A glutamine on one of the target's helices stood at the centre of this site, with several binder side chains gathered around its amide. The target was a protein-tyrosine-phosphatase from an unclassified Microbacterium, and the binder was a nanobody of 120 residues. All structures and outcomes here were predicted by a model, and none was tested by experiment.

Target: MNVCFVCFGNVCRSPTAEIIFFELVKEAGLSESIRVTSAGVAAVSGQPLDQGSAATLRRHGYRHLAHSARRFGPHWFDNCDLIMVSDAEVAQHVLDSARTDEERQRVRLLAPDGVPNPWGGDRTAYESAYDSIDRACRELLRSLRPDAAPGALGQA

Starting nanobody: QVQLQESGGGLVQPGGSLRLSCAASGLTSGRNTMSWYRQAPGKERELVATTSSSGSNIQYADSVKGRFTISRDNAKNTVSLQMNSLKPEDTAVYYCNLLLFVGYIILLYWGQGTQVTVSS

This is the structural model for those sequences.
């Protein structure tokens, strides 16, 4: 299963989700079953993880923070079984790229109310985004386990 | 069932104005985004303007900024597009679009479209 996290720039929210979810998958022993990536609908390719997001992840004990921003495009549907979008604006862009109803059905919100973009904000903005993403990633992993309860992340 | 109905299209001279309207029937309460898209012959569909149900997130395509104004009436579940200073390149079928957020699920609805023709 290929899970892709998508935000606007691929420097704050989606790489934070990728880093968190990758470690959760690894800790659960699911690395051979679940692959994790991220992209941004307006990403500038090659940009590193935002310094505010990097600092936040370090405070929470994450050490492997290498990241290179990737631009989301229609071909991402070919390699992604589930696309987790950070907010309504990103959802609009991703769904515009979808070519079929099947591709549209792979798109889900990362969190029910979205995750506010912390870029340019203070430490509280980055910690709030982190807490929302961490909660969302834990719930996502729970829903993807073979014995998950029906409807944990809605229907496809 | 949610259904979207556009109205207000027509033929107008360059520099003229039109007001498009889209009514959403069957829409229950919930967080959503209503948008206007357009598609000219031989071109891909493009986003024109968008607004959230809170009204706080309004965005426009660069080609229409300062000329078009999106507004919505949440009591009537209606979105409108005031189009001023119309140009021949604004000629297209205009589609109403709704994204409805139900937990993690994103439901997508389209209207049938209304033709706007800007010609002398």
């Amino acid at each position: 299963m290929n899970v892709c996290f998508v935000c606007f720039g691929n420097v704050c929210r989606s790489p934070t989700a990728e880093i968190i979810f990758f470690e959760l998958v690894k800790e659960a022993g699911l690395s051979e079953s679940i692959r994790v990536t991220s992209a941004g609908v307006a990403a500038v390719s090659g940009q590193p993880l935002d310094q505010g997001s990097a600092a936040t992840l370090r405070r929470h004990g994450y050490r492997h923070l290498a990241h290179s921003a990737r631009r989301f495009g229609p071909h991402w549907f070919d390699n992604c079984d589930l696309i987790m979008v950070s907010d309504a604006e990103v959802a609009q862009h991703v769904l515009d790229s979808a070519r079929t109803d099947e591709e549209r059905q792979r798109v889900r919100l990362l969190a029910p109310d979205g995750v506010p973009n912390p870029w340019g904000g203070d430490r509280t903005a980055y910690e709030s985004a982190y807490d929302s993403i961490d909660r969302a990633c834990r719930e996502l992993l729970r829903s993807l386990r073979p014995d998950a309860a029906p409807g944990a992340l809605g229907q496809a | 069932q949610v259904q979207l109905q556009e109205s207000g299209g027509g033929l107008v001279q360059p520099g003229g104005s039109l007001r498009l309207s889209c009514a959403a029937s069957g829409l229950t309460s919930g967080r959503n985004t209503m948008s206007w898209y357009r598609q000219a012959p031989g071109k891909e569909r493009e986003l024109v303007a968008t607004t959230s149900s809170s009204g706080s997130n309004i965005q426009y395509a660069d080609s229409v900024k300062g000329r078009f104004t999106i507004s919505r009436d949440n009591a009537k579940n209606t979105v409108s597009l005031q189009m001023n200073s119309l140009k021949p390149e604004d000629t297209a079928v205009y589609y109403c679009n709704l994204l409805l957020f139900v937990g993690y699920i994103i439901l997508l609805y389209w209207g049938q479209g209304t033709q706007v023709t800007v010609s002398s």

Numbering runs sequentially along each chain and follows no antibody scheme. The glutamine, target Q92, began with hydrogen bonds to binder S35, Y37 and N97, and shared its helix with A88, E89, L95 and D96. The nanobody's CDR3 lay along the target's neighbouring V107–L109 strand and the loop after it.

## Variant 1: positions 31, 99 and 101

The first changes were R31→L in CDR1, and L99→R and F101→L in CDR3. R31 had touched target D113 and hydrogen-bonded to the P112 backbone, L99 had rested on A91, Q92 and L95, and F101 on A88 and L109. Upon these changes, the complex was predicted to form far less readily, and the starting design was kept. No reliable pose emerged. A charge in a largely nonpolar patch is a plausible cause, but the changes could not be separated.

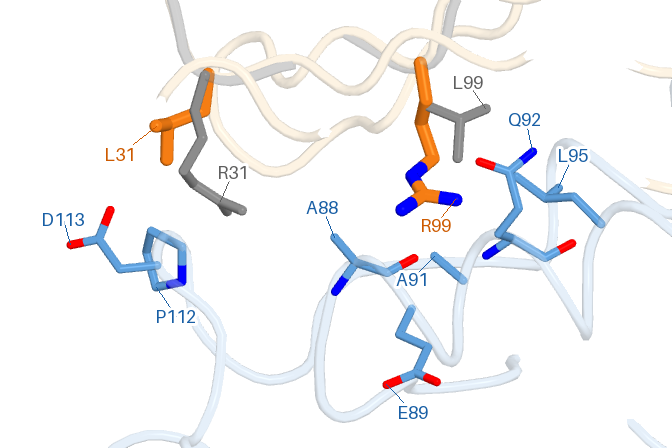
L99→R and R31→L, overlaid on the earlier pose near target Q92, L95 and D113, with old side chains gray, new ones orange and target residues blue. The close-ups each come from a single predicted structure, whose polar contacts are dashed; the discussion ignores those that don't recur across predictions.

## Variant 2: positions 31 and 50

R31→T replaced the arginine lying against target P112 and D113, while T50→V, in CDR2, replaced a threonine that grazed Q92. Predicted binding deteriorated sharply, and both changes were dropped. The model could not settle on a complex, so no contacts showed which change mattered.

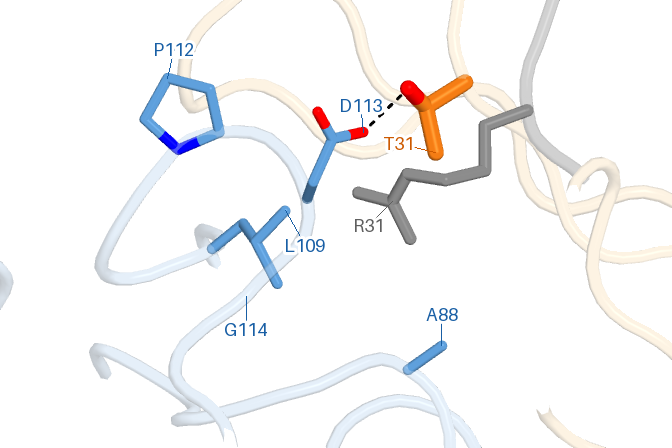
R31→T beside target P112 and D113.

## Variant 3: position 108

L108→R altered a CDR3 leucine that had leaned on target R104. The variant was predicted to gain a great deal of affinity and became the best design so far. The arginine lay against target L95 and formed a salt bridge with D96. Its shape probably suited this spot, offering a hydrocarbon stem to the leucine and a positive tip to the aspartate.

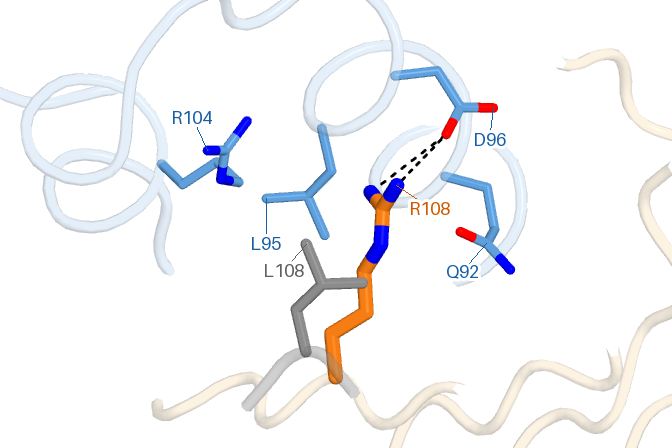
L108→R among target L95, D96 and R104.

## Variant 4: position 97

N97→Y exchanged a CDR3 asparagine that had hydrogen-bonded to target Q92. Introducing it greatly decreased predicted affinity, and the asparagine stayed. No dependable binding mode was found; perhaps the ring was too bulky for the crowded space around Q92.

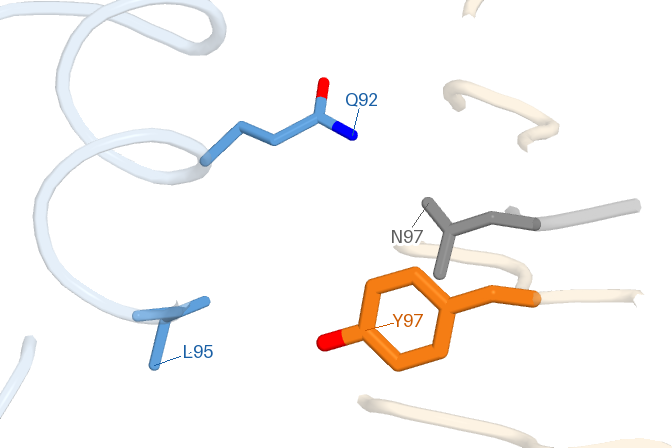
N97→Y near target Q92 and L95.

## Variant 5: position 99

L99→N put an amide in place of the leucine resting on target Q92. With this swap the nanobody ended up a weaker binder in the model, so leucine was retained. The asparagine did hydrogen-bond to Q92, but that apparently failed to repay the lost nonpolar packing. A polar group must shed water to form such a bond, so the net gain is often small.

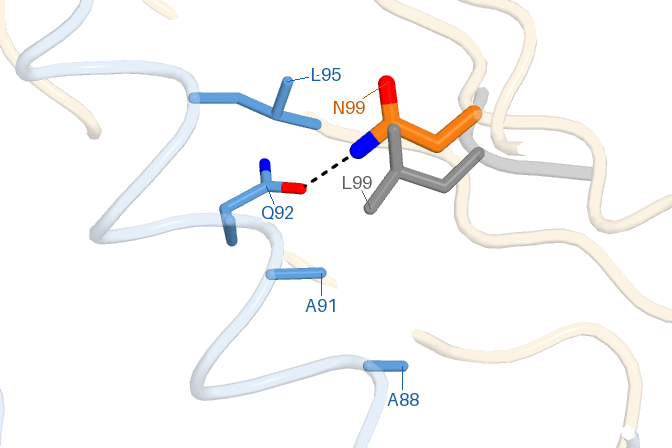
L99→N beside target A91, Q92 and L95.

## Variant 6: position 103

G103→Y added a ring where a CDR3 glycine had only brushed target L109 and P112. The modelled complex formed about as readily as before, and the change was not adopted. The tyrosine lay on P112, and binder R108 gained a hydrogen bond to Q92, evidently with little net benefit.

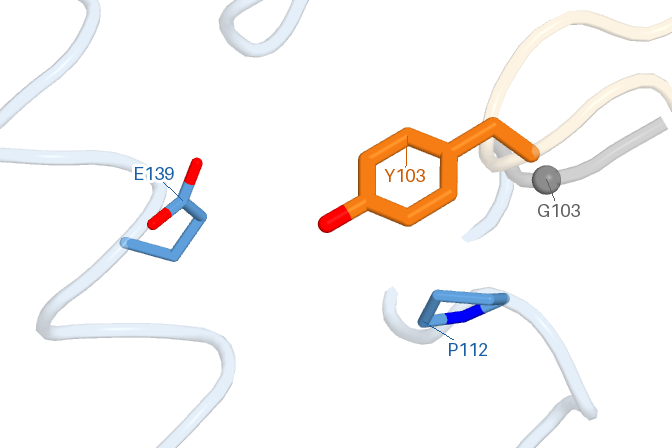
G103→Y near target P112 and E139.

## Variant 7: position 108

R108→N shortened and neutralised the binder side chain that touched target L95 and paired with D96. Relative to the best design so far, computed binding deteriorated greatly, and arginine remained. The prediction gave no trustworthy pose. Asparagine presumably lacked both the reach and the charge to engage D96 in the same way.

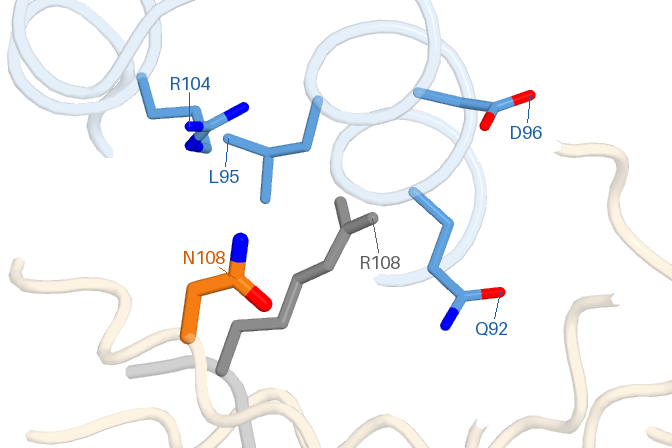
R108→N near target L95 and D96.

## Variant 8: positions 59, 105 and 106

This variant combined Q59→Y in CDR2 with I105→E and I106→V in CDR3. Q59 had hydrogen-bonded to target E89, both isoleucines had packed against target R108, and I106 also against L109. The variant was expected to lose much of its affinity and was discarded. All the new side chains made only glancing contact, and even the glutamate formed no salt bridge with target R108. Loosening at both the helix and the strand probably added up.

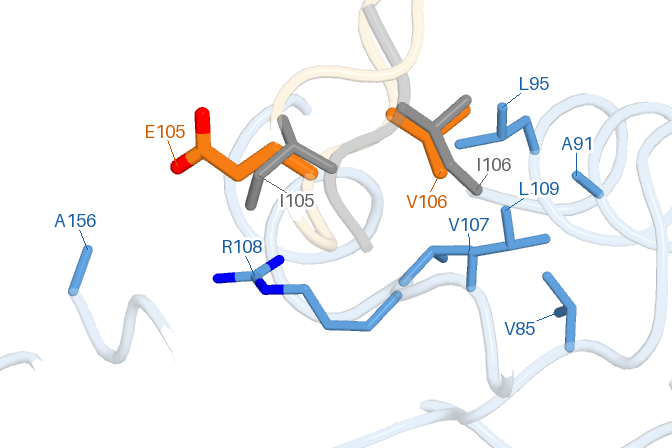
I106→V and I105→E along target V107, R108 and L109.

## Variant 9: position 104

Y104→N removed a CDR3 ring that had covered target L110, A111 and P112, at a position whose backbone hydrogen-bonded to that of L109. Introducing it left predicted affinity essentially unchanged, and it was not carried forward. The backbone pairing survived, and the asparagine added hydrogen bonds to the main chain of L109 and L110. These may have offset the lost packing.

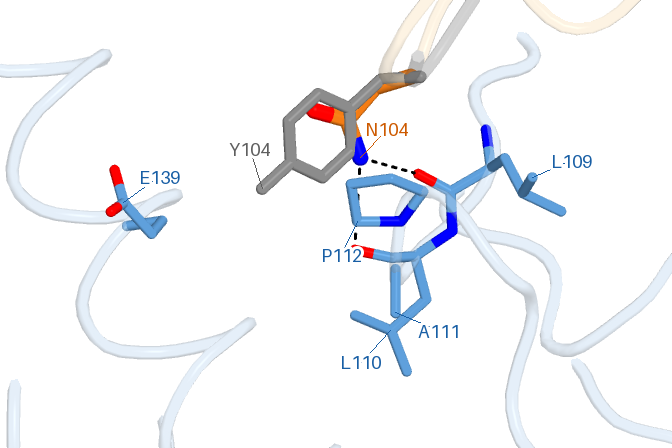
Y104→N beside target L109 through P112.

## Variant 10: positions 101 and 104

F101→W enlarged the ring on target A88 and L109, and Y104→R replaced the tyrosine over L110 to P112. The swaps gave a weaker predicted binder and were set aside. Tryptophan kept the same partners, and arginine formed a salt bridge with target E139, but binder S35 and Y37 lost their hydrogen bonds to Q92. Gains at the edge seemingly did not cover losses at the centre.

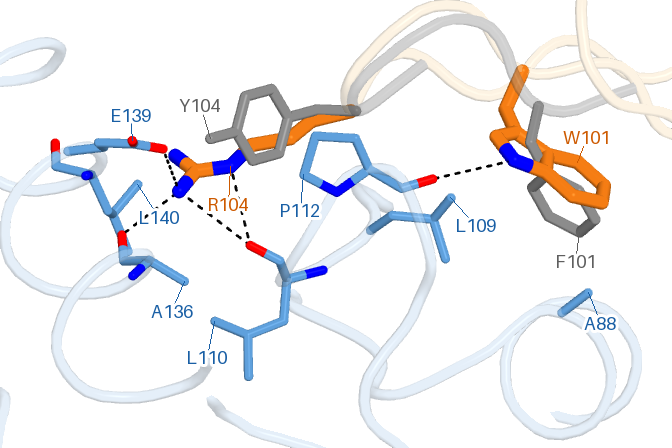
Y104→R and F101→W among target A88, L109, L110 and E139.

## Variant 11: positions 103 and 104

G103→Y was paired with Y104→P. The glycine had scarcely reached target L109 and P112, while the old tyrosine had covered L110 to P112. Upon these changes, the complex was predicted to form more readily, making this the best design so far.

Y103 now spread over target L109 to P112 and L153, and hydrogen-bonded to the L110 backbone. P104 touched target R108 and L153 and kept the backbone pairing with L109. Since G103→Y alone had made little difference, proline probably freed room for the neighbouring ring and may have stiffened the loop, though it was never tried alone.

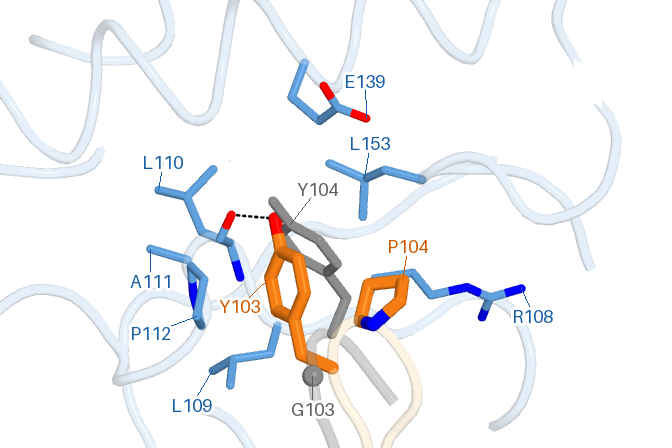
Y104→P and G103→Y against target R108 through P112 and L153.

## Variant 12: positions 103 and 108

Y103→F removed the hydroxyl from the ring on the target's L110 loop, and R108→A truncated the binder arginine that engaged L95 and D96. Predicted binding deteriorated markedly, and neither change was kept. Phenylalanine lost hold of L110 and L153, alanine made no lasting contact, and binder Y37 lost its hydrogen bond to D96. The earlier results at binder position 108 suggest that the missing arginine mattered, but the hydroxyl's share remained unknown.

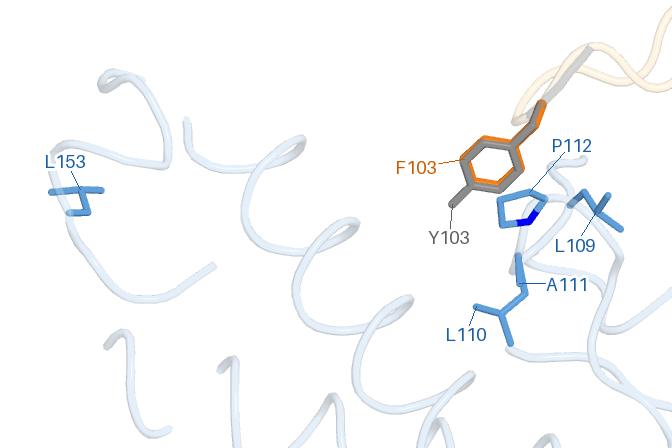
Y103→F over target L109 through P112 and L153.

## Variant 13: position 33

T33→L replaced a CDR1 threonine that had hardly reached target A88. The variant was predicted to gain affinity and took over as the best design so far. Leucine packed against A88 and Q92, probably filling a gap beside the helix. Nearby, binder L47 and T50 engaged Q92 and F101 reached A91, although some contacts lapsed, including the hydrogen bond from N97 to Q92.

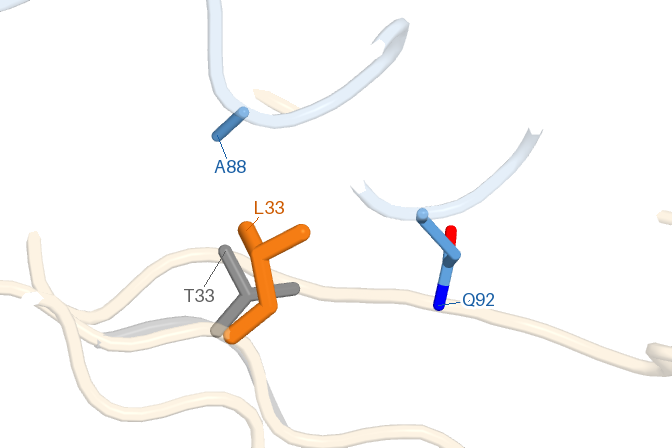
T33→L beside target A88 and Q92.

## Variant 14: positions 31, 50 and 100

Next came R31→Y, T50→N and L100→V. R31 had rested on target D113, T50 had hydrogen-bonded to Q92, and L100, in CDR3, had no persistent contact. Introducing them increased predicted affinity, and this became the best design so far.

Y31 lay on target A88, L109 and D113 and hydrogen-bonded to the A88 backbone. N50 preserved the bond to Q92, V100 stayed clear of the target, and binder N57 replaced Q59 as the hydrogen-bond partner of E89. The broad tyrosine ring offered the most visible explanation, but no variant isolated it.

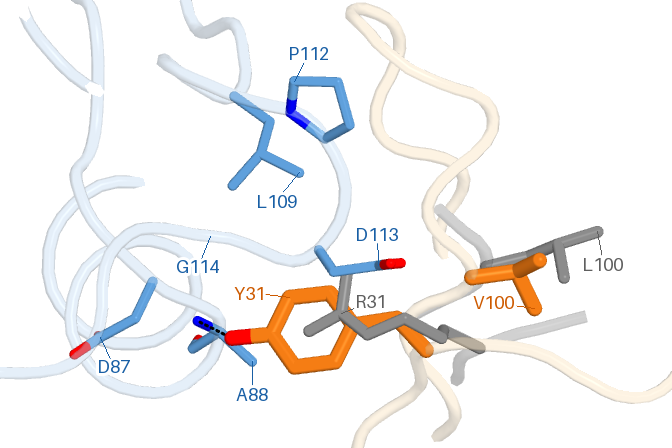
R31→Y and L100→V, with target A88, L109 and D113.

## Variant 15: positions 57, 99 and 104

The changes were N57→L in CDR2, L99→I and P104→L. N57 had hydrogen-bonded to target E89, L99 had touched A91, Q92 and L95, and P104 had met target R108 and L153. The nanobody ended up a weaker binder by prediction, so none was retained. L57 could only pack against E89, and I99 touched just Q92. L104 moved onto L109, A111 and P112, while Y103 lost L109 and L110, suggesting competition for the same surface.

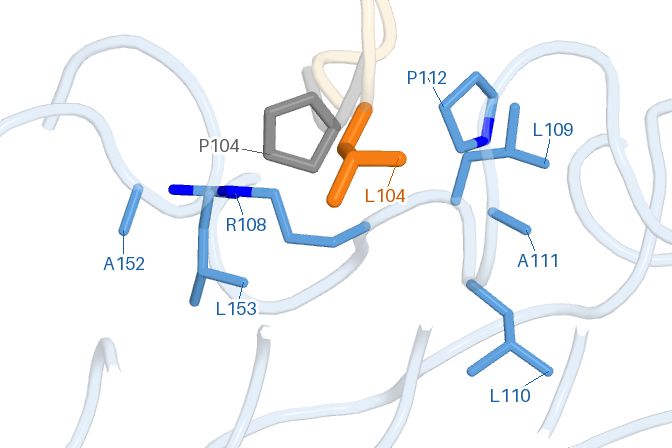
P104→L near target L109, A111, P112 and L153.

## Variant 16: positions 50, 103 and 104

N50→Q, Y103→W and P104→L each enlarged a side chain. N50 had bonded to target Q92, Y103 had covered L109 to P112 and L153, and P104 had sat against target R108 and L153. The modelled complex formed much less readily, and the changes were abandoned. Q50 only skimmed the helix, W103 touched just P112, and L104 again occupied the tyrosine's former surface. Binder Y37 also lost its bond to Q92. The extra bulk probably spoiled the fit in both regions.

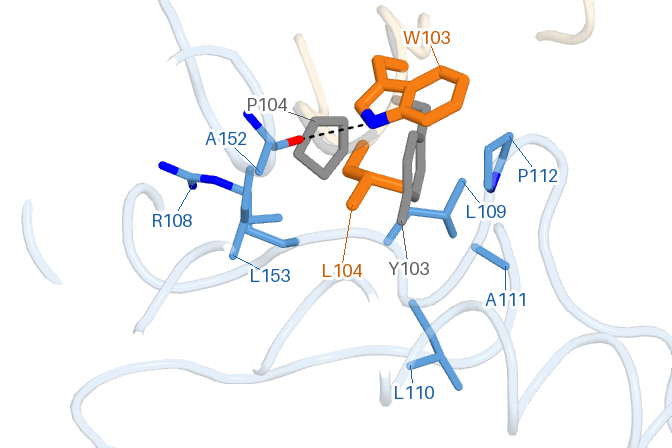
Y103→W and P104→L along target L109 through P112.

## Variant 17: positions 106 and 108

I106→P replaced the isoleucine on target V107 and R108, and R108→L removed the binder's salt-bridge partner for D96. Computed binding deteriorated steeply, and the best design so far stood. The nanobody adopted a different pose, with P106 on target R108 and L108 on Q105. Losing the charge pair probably contributed, and proline may also have distorted CDR3 beside the strand.

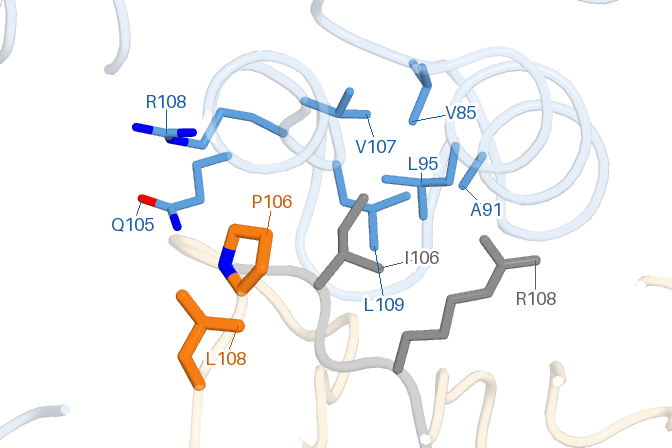
I106→P and R108→L near target L95, Q105, V107 and R108.

## The resulting design

The best design overall was variant 14, carrying R31→Y, T33→L, T50→N, L100→V, G103→Y, Y104→P and L108→R. It was predicted to bind far better than the starting nanobody, and its interface was modelled with confidence.

Final nanobody: QVQLQESGGGLVQPGGSLRLSCAASGLTSGYNLMSWYRQAPGKERELVANTSSSGSNIQYADSVKGRFTISRDNAKNTVSLQMNSLKPEDTAVYYCNLLVFVYPIILRYWGQGTQVTVSS

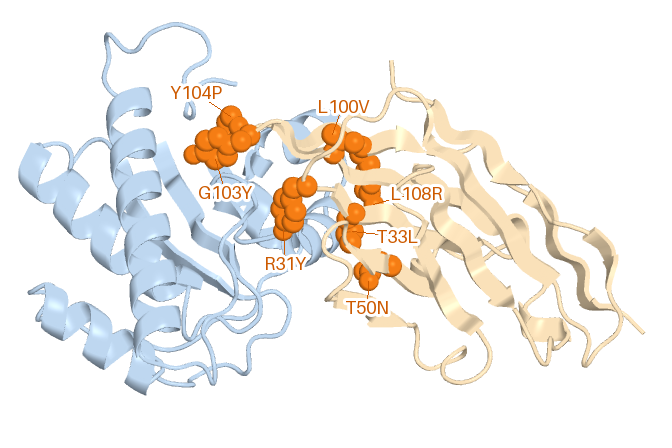
The whole final complex, with the target pale blue, the binder pale orange and side chains that differ from the start as orange spheres.

## What the target wants

Along the target's helix, the predictions favored surrounding Q92 with both polar and nonpolar groups: hydrogen bonds from binder S35, Y37 and N50, and packing from L33, L47 and L99. Target D96 called for a long, positive side chain at binder position 108, where arginine gave the clearest gain from a single change. Binder N57 supplied a polar partner for E89, while the rings of Y31 and F101 covered A88 and L109.

Along the strand and loop, the predictions favored tyrosine at binder position 103 beside a compact proline at 104, with the backbone paired to target L109 and isoleucines at 105 and 106 against target R108.

They argued against removing the binder's R108, putting a large ring at 97 or making 99 polar. Less certainly, since these changes came in groups, they also disfavored crowding Y103 with a larger neighbour, replacing the isoleucines, and gaining peripheral contacts at the expense of those around target Q92.